# Editing a minibinder against hydrogenase maturation factor HypA

The target was hydrogenase maturation factor HypA from a Deltaproteobacteria bacterium.

Target sequence: MHELGIARDILDIAVAEAGKHGSRRITRVDIEVGVLRGVVPENLAFLFGYAAKGTIAEGARLSIEEQPARVDCGACGPAEVRAFIVGCPECGSPTARIDGGDALRILSIEIDDPPPREA

Starting binder sequence: GFYFLMFDPNGGGYQTFLMHPENPEDEELGRKIRKLFEKYEDSAELRREARREIWSLRRESKSKKEFREKLRKYLKEKL

Predicted structure:
């Protein structure tokens, strides 16, 4: 999955959701990304900022929380991993069951619309 | 005005709850939620738990008034 495509998808969803409420200024978007997606958080945040120019999310902060994966290895038992992996982190077994670590979702959006011009 | 869109942590689509942007009580509660997340800025686990707890308060409430009362008490305890 290309990071620019992910950044565009997140932006489009955030703008659409804020727009349902008439919102004019998104200041922060919080997301969860699974460690197995292989995303570099700094790259994703940069690309989000670039894509947000000219939208109601211009200047918004992208906050990224990484979702860990769980590994269940027959030989080593369960483990939690917070990095990209392809097998058991203890013995390297390629048959270890890997669960979680694949999230890509918005957790919250902060909005700070300017006040109405009316006195 | 400030407000907070929070998404369902259980991933059932893009269901959100909105603290109504025209309600000053909801703006105050939203700012307290942001303050709580700032308090927990170094722990994704604590932020995730807080989101789940806040959503639980919403699900168990029969009205927005009841939700606001429970949320205010929750935030007072955590802040």
């Amino acid at each position: 999955m290309h990071e620019l495509g992910i950044a565009r998808d997140i932006l489009d969803i955030a703008v659409a959701e804020a727009g349902k409420h008439g919102s004019r200024r998104i200041t922060r978007v919080d997301i969860e990304v699974g460690v197995l997606r292989g995303v570099v958080p700094e790259n994703l945040a940069f690309l989000f900022g670039y894509a947000a120019k000219g939208t109601i999310a211009e200047g918004a902060r992208l906050s990224i929380e990484e979702q860990p994966a769980r590994v269940d290895c027959g030989a080593c038992g369960p483990a939690e991993v917070r990095a990209f992996i392809v097998g058991c982190p203890e013995c390297g077994s390629p048959t270890a069951r890997i669960d979680g670590g694949d999230a890509l979702r918005i957790l919250s959006i902060e909005i700070d619309d300017p006040p109405p011009r009316e006195a | 005005g400030f407000y907070f869109l929070m998404f369902d942590p259980n991933g059932g689509g893009y269901q959100t709850f909105l603290m109504h942007p025209e309600n000053p009580e909801d703006e105050e509660l939203g700012r307290k939620i942001r303050k709580l997340f700032e308090k927990y800025e170094d722990s994704a686990e604590l932020r995730r738990e807080a989101r789940r707890e806040i959503w639980s308060l919403r699900r168990e409430s029969k009205s927005k008034k009841e939700f606001r009362e429970k949320l205010r008490k929750y935030l007072k305890e955590k802040l």

All structures and effects on binding described here were predicted by computer, and none was measured.

## L to P at position 5

Binder L5, in the first strand, lay against target E17, H21, I109 and I111 and made a backbone hydrogen bond with I109. With proline there, the binder was predicted to bind far worse and could not be placed reliably. Proline lacks a backbone NH, so it probably disrupted the pairing of binder and target strands.

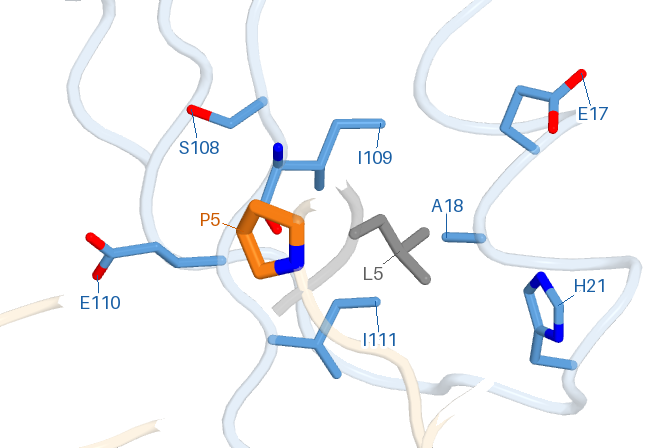
L to P at binder position 5, overlaid on the earlier pose near target E17, H21, I109 and I111, with the old side chain gray, the new one orange and target residues blue. Only one of the repeated predictions is pictured each time, with dashes for its possible hydrogen bonds; the text counts only contacts that most of the models share.

## F to R at position 2 and L to Y at position 5

Binder F2 rested on target E110, and L5 on E17, H21, I109 and I111. The pair of edits ranked lower than the starting design, with an uncertain binding position. Lost aromatic packing or crowding by tyrosine could each have been responsible.

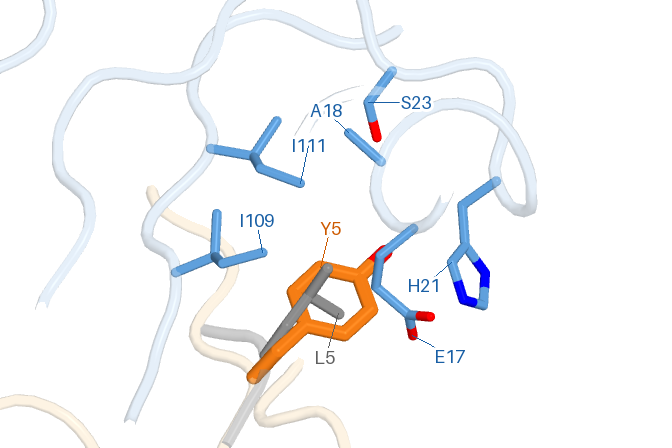
L to Y at binder position 5, near target E17, H21, I109 and I111.

## R to N at position 51

From the second helix, binder R51 formed a salt bridge with target E65 and leaned on L107. Asparagine was computed to be strongly unfavorable. No dependable pose emerged, but this short, neutral residue presumably could not match arginine's reach or charge.

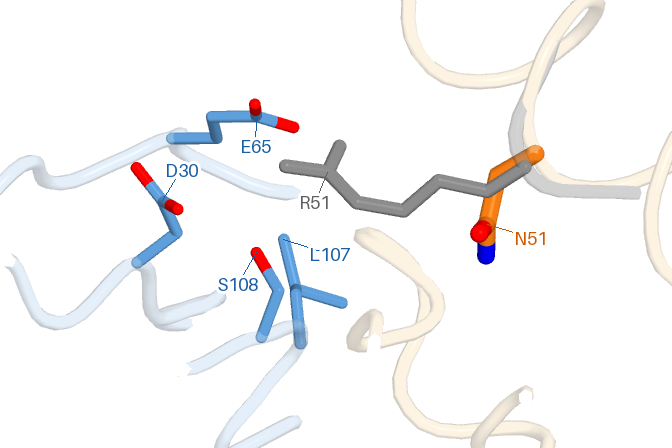
R to N at binder position 51, overlaid on the earlier pose beside target D30, E65, L107 and S108.

## P to R at position 9 and R to K at position 51

Binder P9, in a loop, hydrogen-bonded through its backbone to target R105, while R51 met E65 and L107. The modelled interaction got much weaker, and the binder's placement became doubtful. Lysine kept the charge at 51, so arginine's shape may have mattered, but a loosened loop or a new positive charge near target R105 could also explain it.

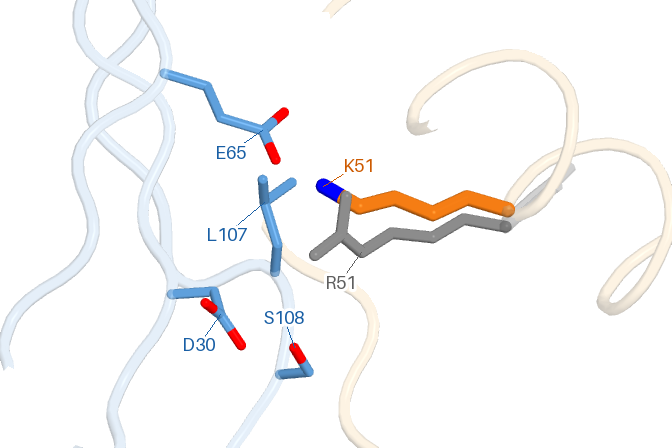
R to K at binder position 51, overlaid on the earlier pose beside target D30, E65, L107 and S108.

## F to P at position 2

The ring of binder F2 covered target E110. Proline was predicted to be deleterious. It still touched E110, but binder G1 lost its backbone hydrogen bond with target D113, suggesting that the end of the strand was bent away.

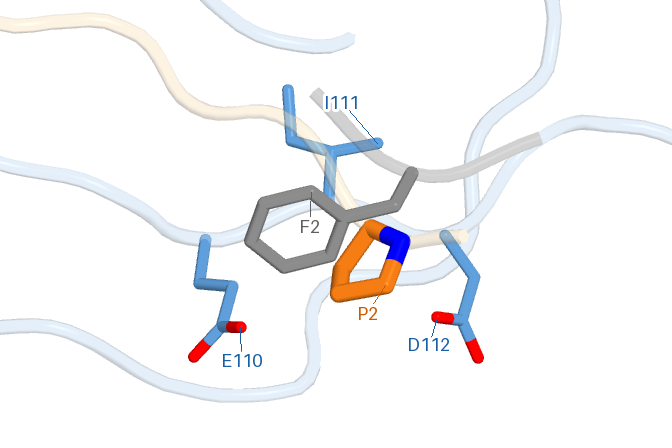
F to P at binder position 2, near target E110, I111 and D112.

## F to Y at position 2

This edit added a hydroxyl to the binder ring lying on target E110. The variant was predicted to bind better and became the best design so far. Y2 hydrogen-bonded to E110 and also touched target D112, so a polar tip probably suited this acidic patch. Elsewhere, binder R51 gave up its salt bridge with target E65 and gained a hydrogen bond to the backbone of L107.

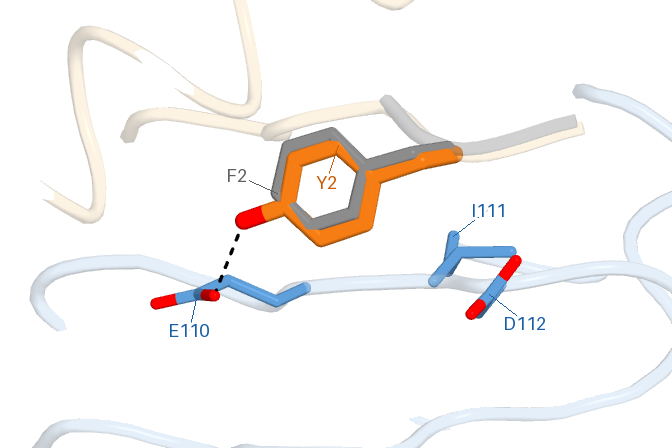
F to Y at binder position 2, near target E110, I111 and D112.

## L to I at position 5 and Y to Q at position 14

In the best design so far, binder L5 touched target E17, H21 and I109, and loop residue Y14 touched E17. Together the edits were computed to be favorable, and both were carried forward. I5 kept the E17 contact and the backbone bond with I109, while Q14 only grazed target I13. Binder T16 gained a hydrogen bond to E17, and R51 traded its bond to L107 for a salt bridge with target D30. Isoleucine's preference for strands may have helped, as may freeing E17, but neither edit was tested alone.

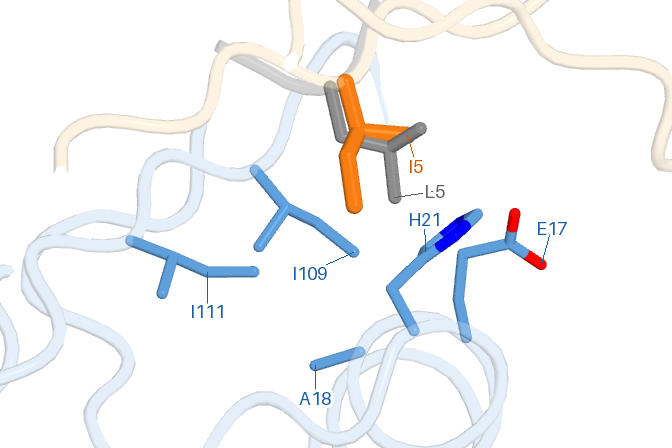
L to I at binder position 5, near target E17, H21, I109 and I111.

## I to W at position 5

Binder I5 sat against target E17 and paired with the backbone of I109. With tryptophan, the variant ranked lower. W5 reached further, to target A18, H21 and I111, yet binder T16 lost its hold on E17 and R51 its salt bridge with D30. The large ring may have nudged the rest of the binder out of place.

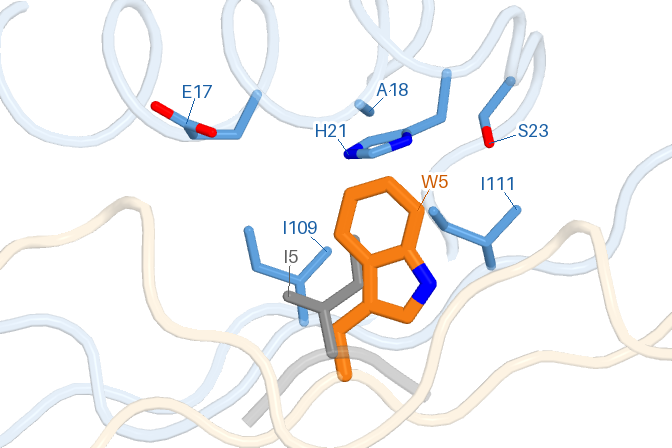
I to W at binder position 5, near target E17, A18, H21, I109 and I111.

## Y to I at position 2

Binder Y2 both covered target E110 and hydrogen-bonded to it. The modelled interaction got weaker with isoleucine. I2 touched only target D112, and binder F4 slipped off S108. New contacts elsewhere, including a salt bridge from binder R34 to D112, apparently did not make up for the lost ring and hydroxyl.

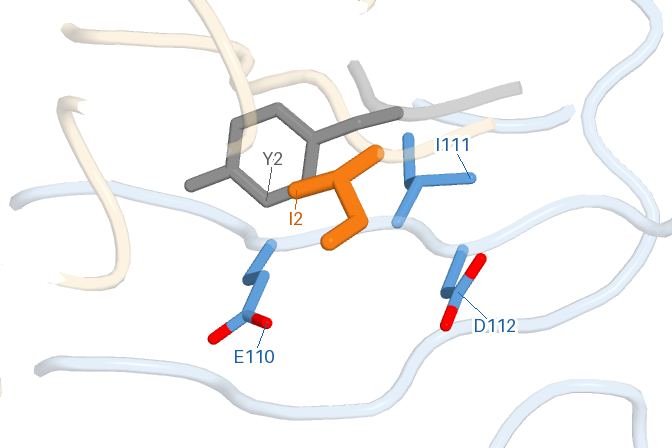
Y to I at binder position 2, near target E110, I111 and D112.

## F to L at position 7 and A to S at position 44

Binder F7 lay among target I13, E17, I106, L107 and I109, with a backbone bond to L107, whereas A44 only brushed target E65. The variant was predicted to bind worse. L7 kept I106 and L107 but no longer reached the others, and binder T16 lost E17. S44 remained marginal, so an underfilled hydrophobic site was the likelier cause, though the edits were not separated.

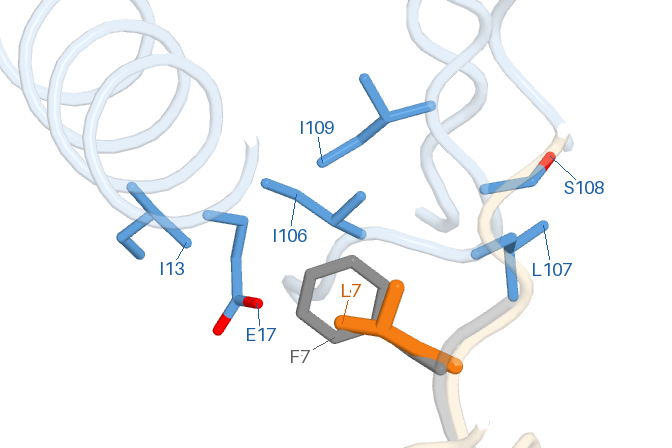
F to L at binder position 7, near target I13, E17, I106, L107 and I109.

## H to Y at position 20 and R to F at position 51

Binder H20 had no consistent contact with the target. R51 now had a salt bridge with target D30, a hydrogen bond to S108 and contact with L107. The combination was predicted to be highly deleterious and left the pose unresolved. Phenylalanine can make neither polar interaction, which may explain this, although an effect of Y20 could not be excluded.

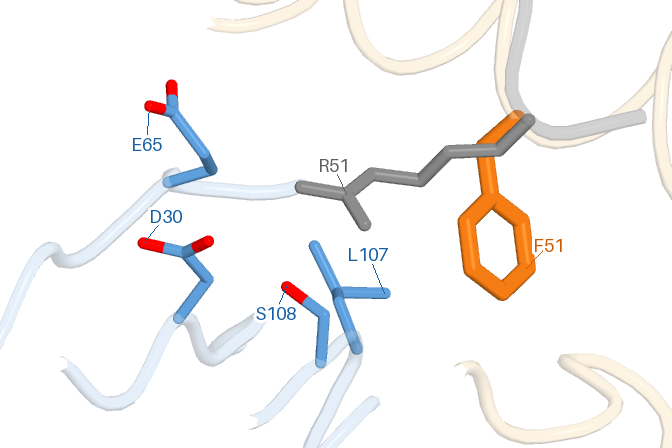
R to F at binder position 51, near target D30, E65, L107 and S108.

## M to V at position 6 and F to V at position 7

Binder M6 only skimmed target L107 and S108, while F7 filled the site around I106 and I109. The double edit ranked far lower, without a trustworthy pose. Valine was probably too small to replace the ring, but the edit at 6 may have contributed.

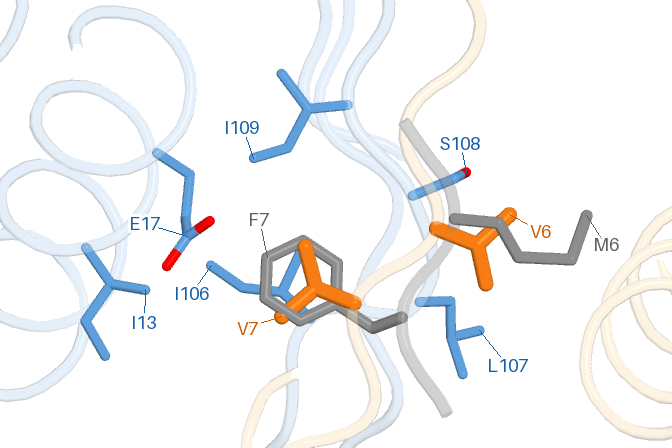
F to V at binder position 7 and M to V at position 6, near target I13, I106, L107, S108 and I109.

## R to N at position 51, on the updated binder

This edit was repeated with binder R51 now engaging target D30, L107 and S108. Again the binder was predicted to bind far worse and had no reliable placement. Arginine's acidic partner had changed, but the need for a long side chain seemed to persist.

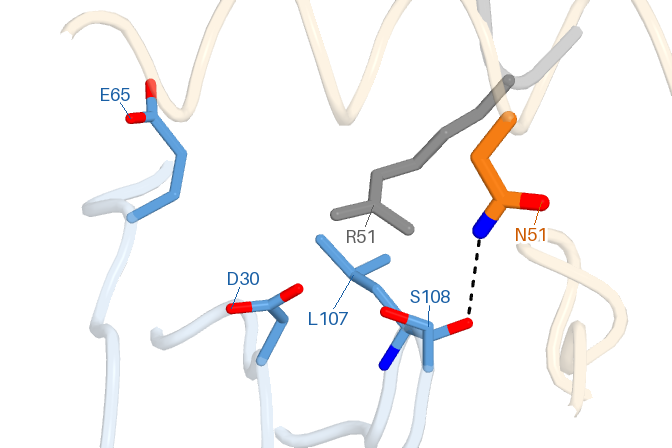
R to N at binder position 51, near target D30, E65, L107 and S108.

## T to N at position 16 and R to K at position 34

Binder T16, in the second strand, touched and hydrogen-bonded to target E17. R34, in the first helix, formed salt bridges with target D30 and E110 while lying against the like-charged R28. These edits were computed to be unfavorable. N16 kept the hydrogen bond but not the packing, and K34 kept E110 but not D30. Binder R51 also moved from D30 to E65, and I5 left E17. Losses on either side could have accounted for the result.

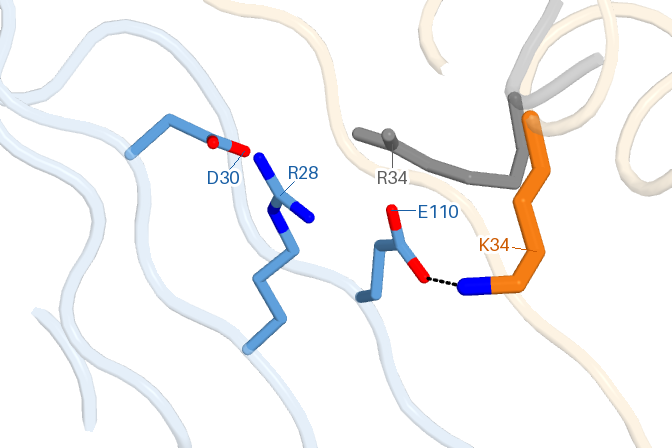
R to K at binder position 34, near target R28, D30 and E110.

## R to Q at position 51

Binder R51 linked target D30, L107 and S108. The variant with glutamine ranked lower. Q51 still lay on L107 and hydrogen-bonded to its backbone, but lacked the D30 and S108 interactions. Its extra length may explain why it cost less than asparagine.

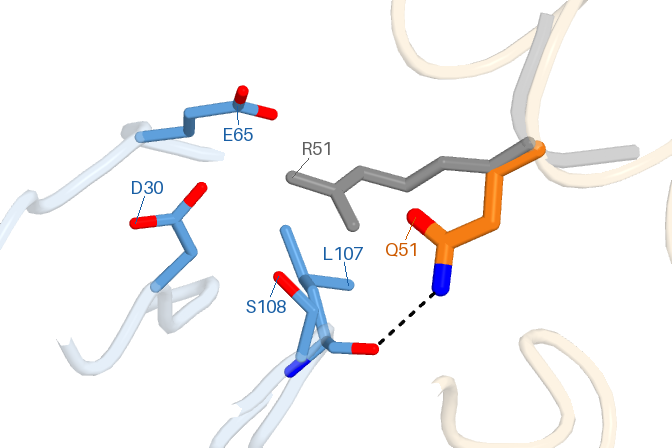
R to Q at binder position 51, near target D30, E65, L107 and S108.

## F to H at position 4

Binder F4 rested across target S108 and E110. Histidine made the modelled interaction much weaker. H4 touched the same residues, and binder R51 even gained a salt bridge with target E65, so the contacts did not explain the drop. A smaller, more polar ring may have been less suited to burial.

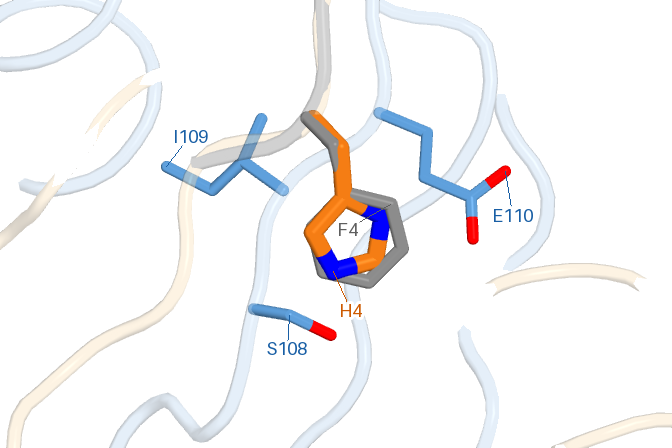
F to H at binder position 4, near target S108, I109 and E110.

## M to P at position 6

Binder M6 made only glancing contact with target L107 and S108. Proline was predicted to be strongly deleterious. The contacts were unchanged and offered no explanation, though proline in mid-strand could have strained the binder's own sheet.

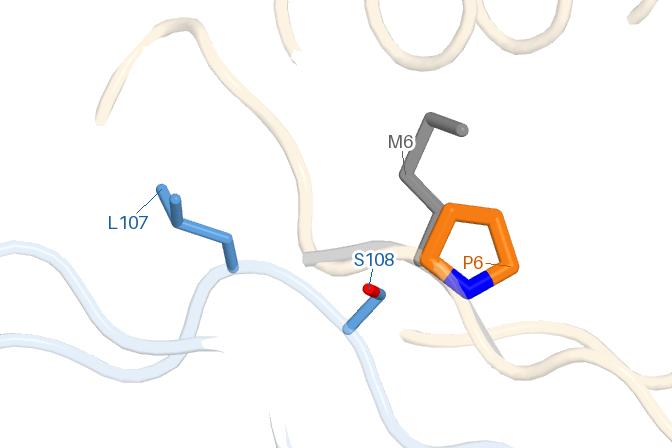
M to P at binder position 6, near target L107 and S108.

## R to S at position 48

Binder R48, in the second helix, formed a salt bridge with target E32. Serine was predicted to be beneficial, and this variant became the best design so far. S48 made no lasting target contact. Binder I5 gained packing against target I109, while R51 lost its salt bridge with D30. The contacts gave no clear reason, but removing one of several clustered arginines may have let the binder settle.

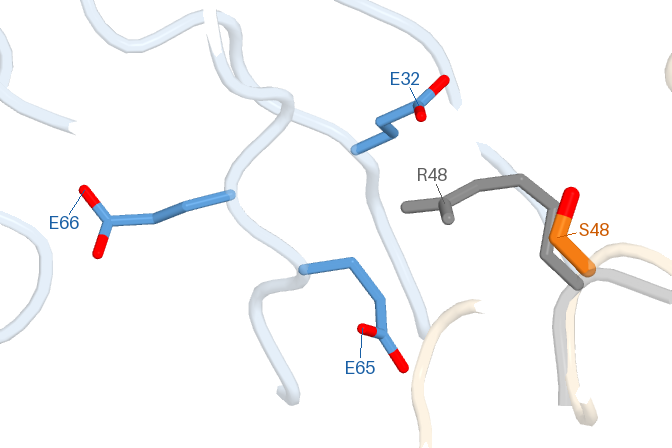
R to S at binder position 48, near target E32, E65 and E66.

## F to E at position 7

Binder F7 nestled against target E17, I106, L107 and I109. With glutamate, the binder was predicted to bind far worse, and its position was uncertain. A negative charge among hydrophobic residues, next to acidic E17, was probably costly.

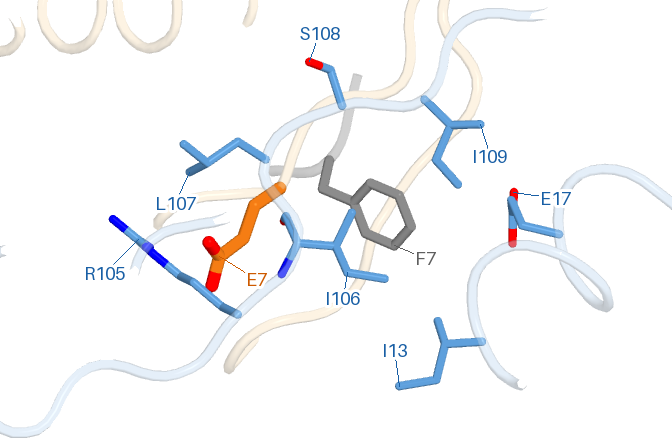
F to E at binder position 7, overlaid on the earlier pose near target E17, I106, L107 and I109.

## The final design and what HypA favors

The best design overall carried F to Y at position 2, L to I at position 5, Y to Q at position 14 and R to S at position 48. It was predicted to bind far better than the start, with a confidently modelled interface.

Final binder sequence: GYYFIMFDPNGGGQQTFLMHPENPEDEELGRKIRKLFEKYEDSAELRSEARREIWSLRRESKSKKEFREKLRKYLKEKL

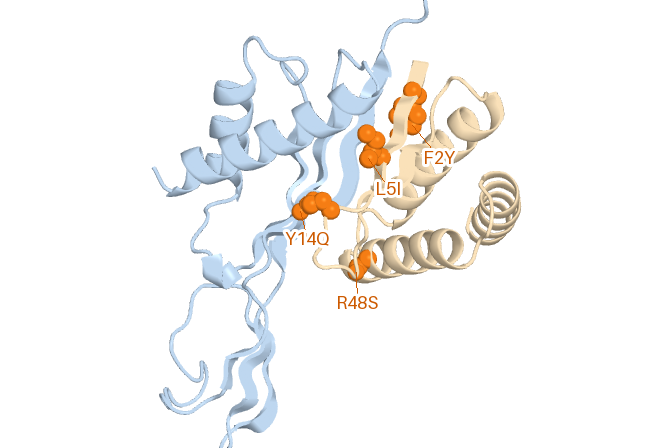
The final complex, with the target pale blue, the binder pale orange and side chains that differ from the start as orange spheres.

The predictions favored an uninterrupted binder strand, with G1, Y3, I5 and F7 making backbone bonds to target D113, I111, I109 and L107. Along it, they favored tyrosine at 2 for target E110, phenylalanine at 4 over S108 and E110, a medium-sized aliphatic residue at 5, and phenylalanine at 7 in the hydrophobic site by I106 and I109.

Beyond the strand, they favored arginine at 51 against target L107 and S108, even though its salt bridges came and went. Binder T16, bonded to target E17, and R34, paired with D30 and E110, also appeared worth keeping, but were only tested together.

The predictions argued against proline in the first strand, tryptophan at 5, histidine at 4, smaller or acidic residues at 7, and shorter, neutral residues at 51. Extra contacts alone were a poor guide: tryptophan at 5 touched more of the target and ranked lower, while serine at 48 gave up a salt bridge and ranked higher.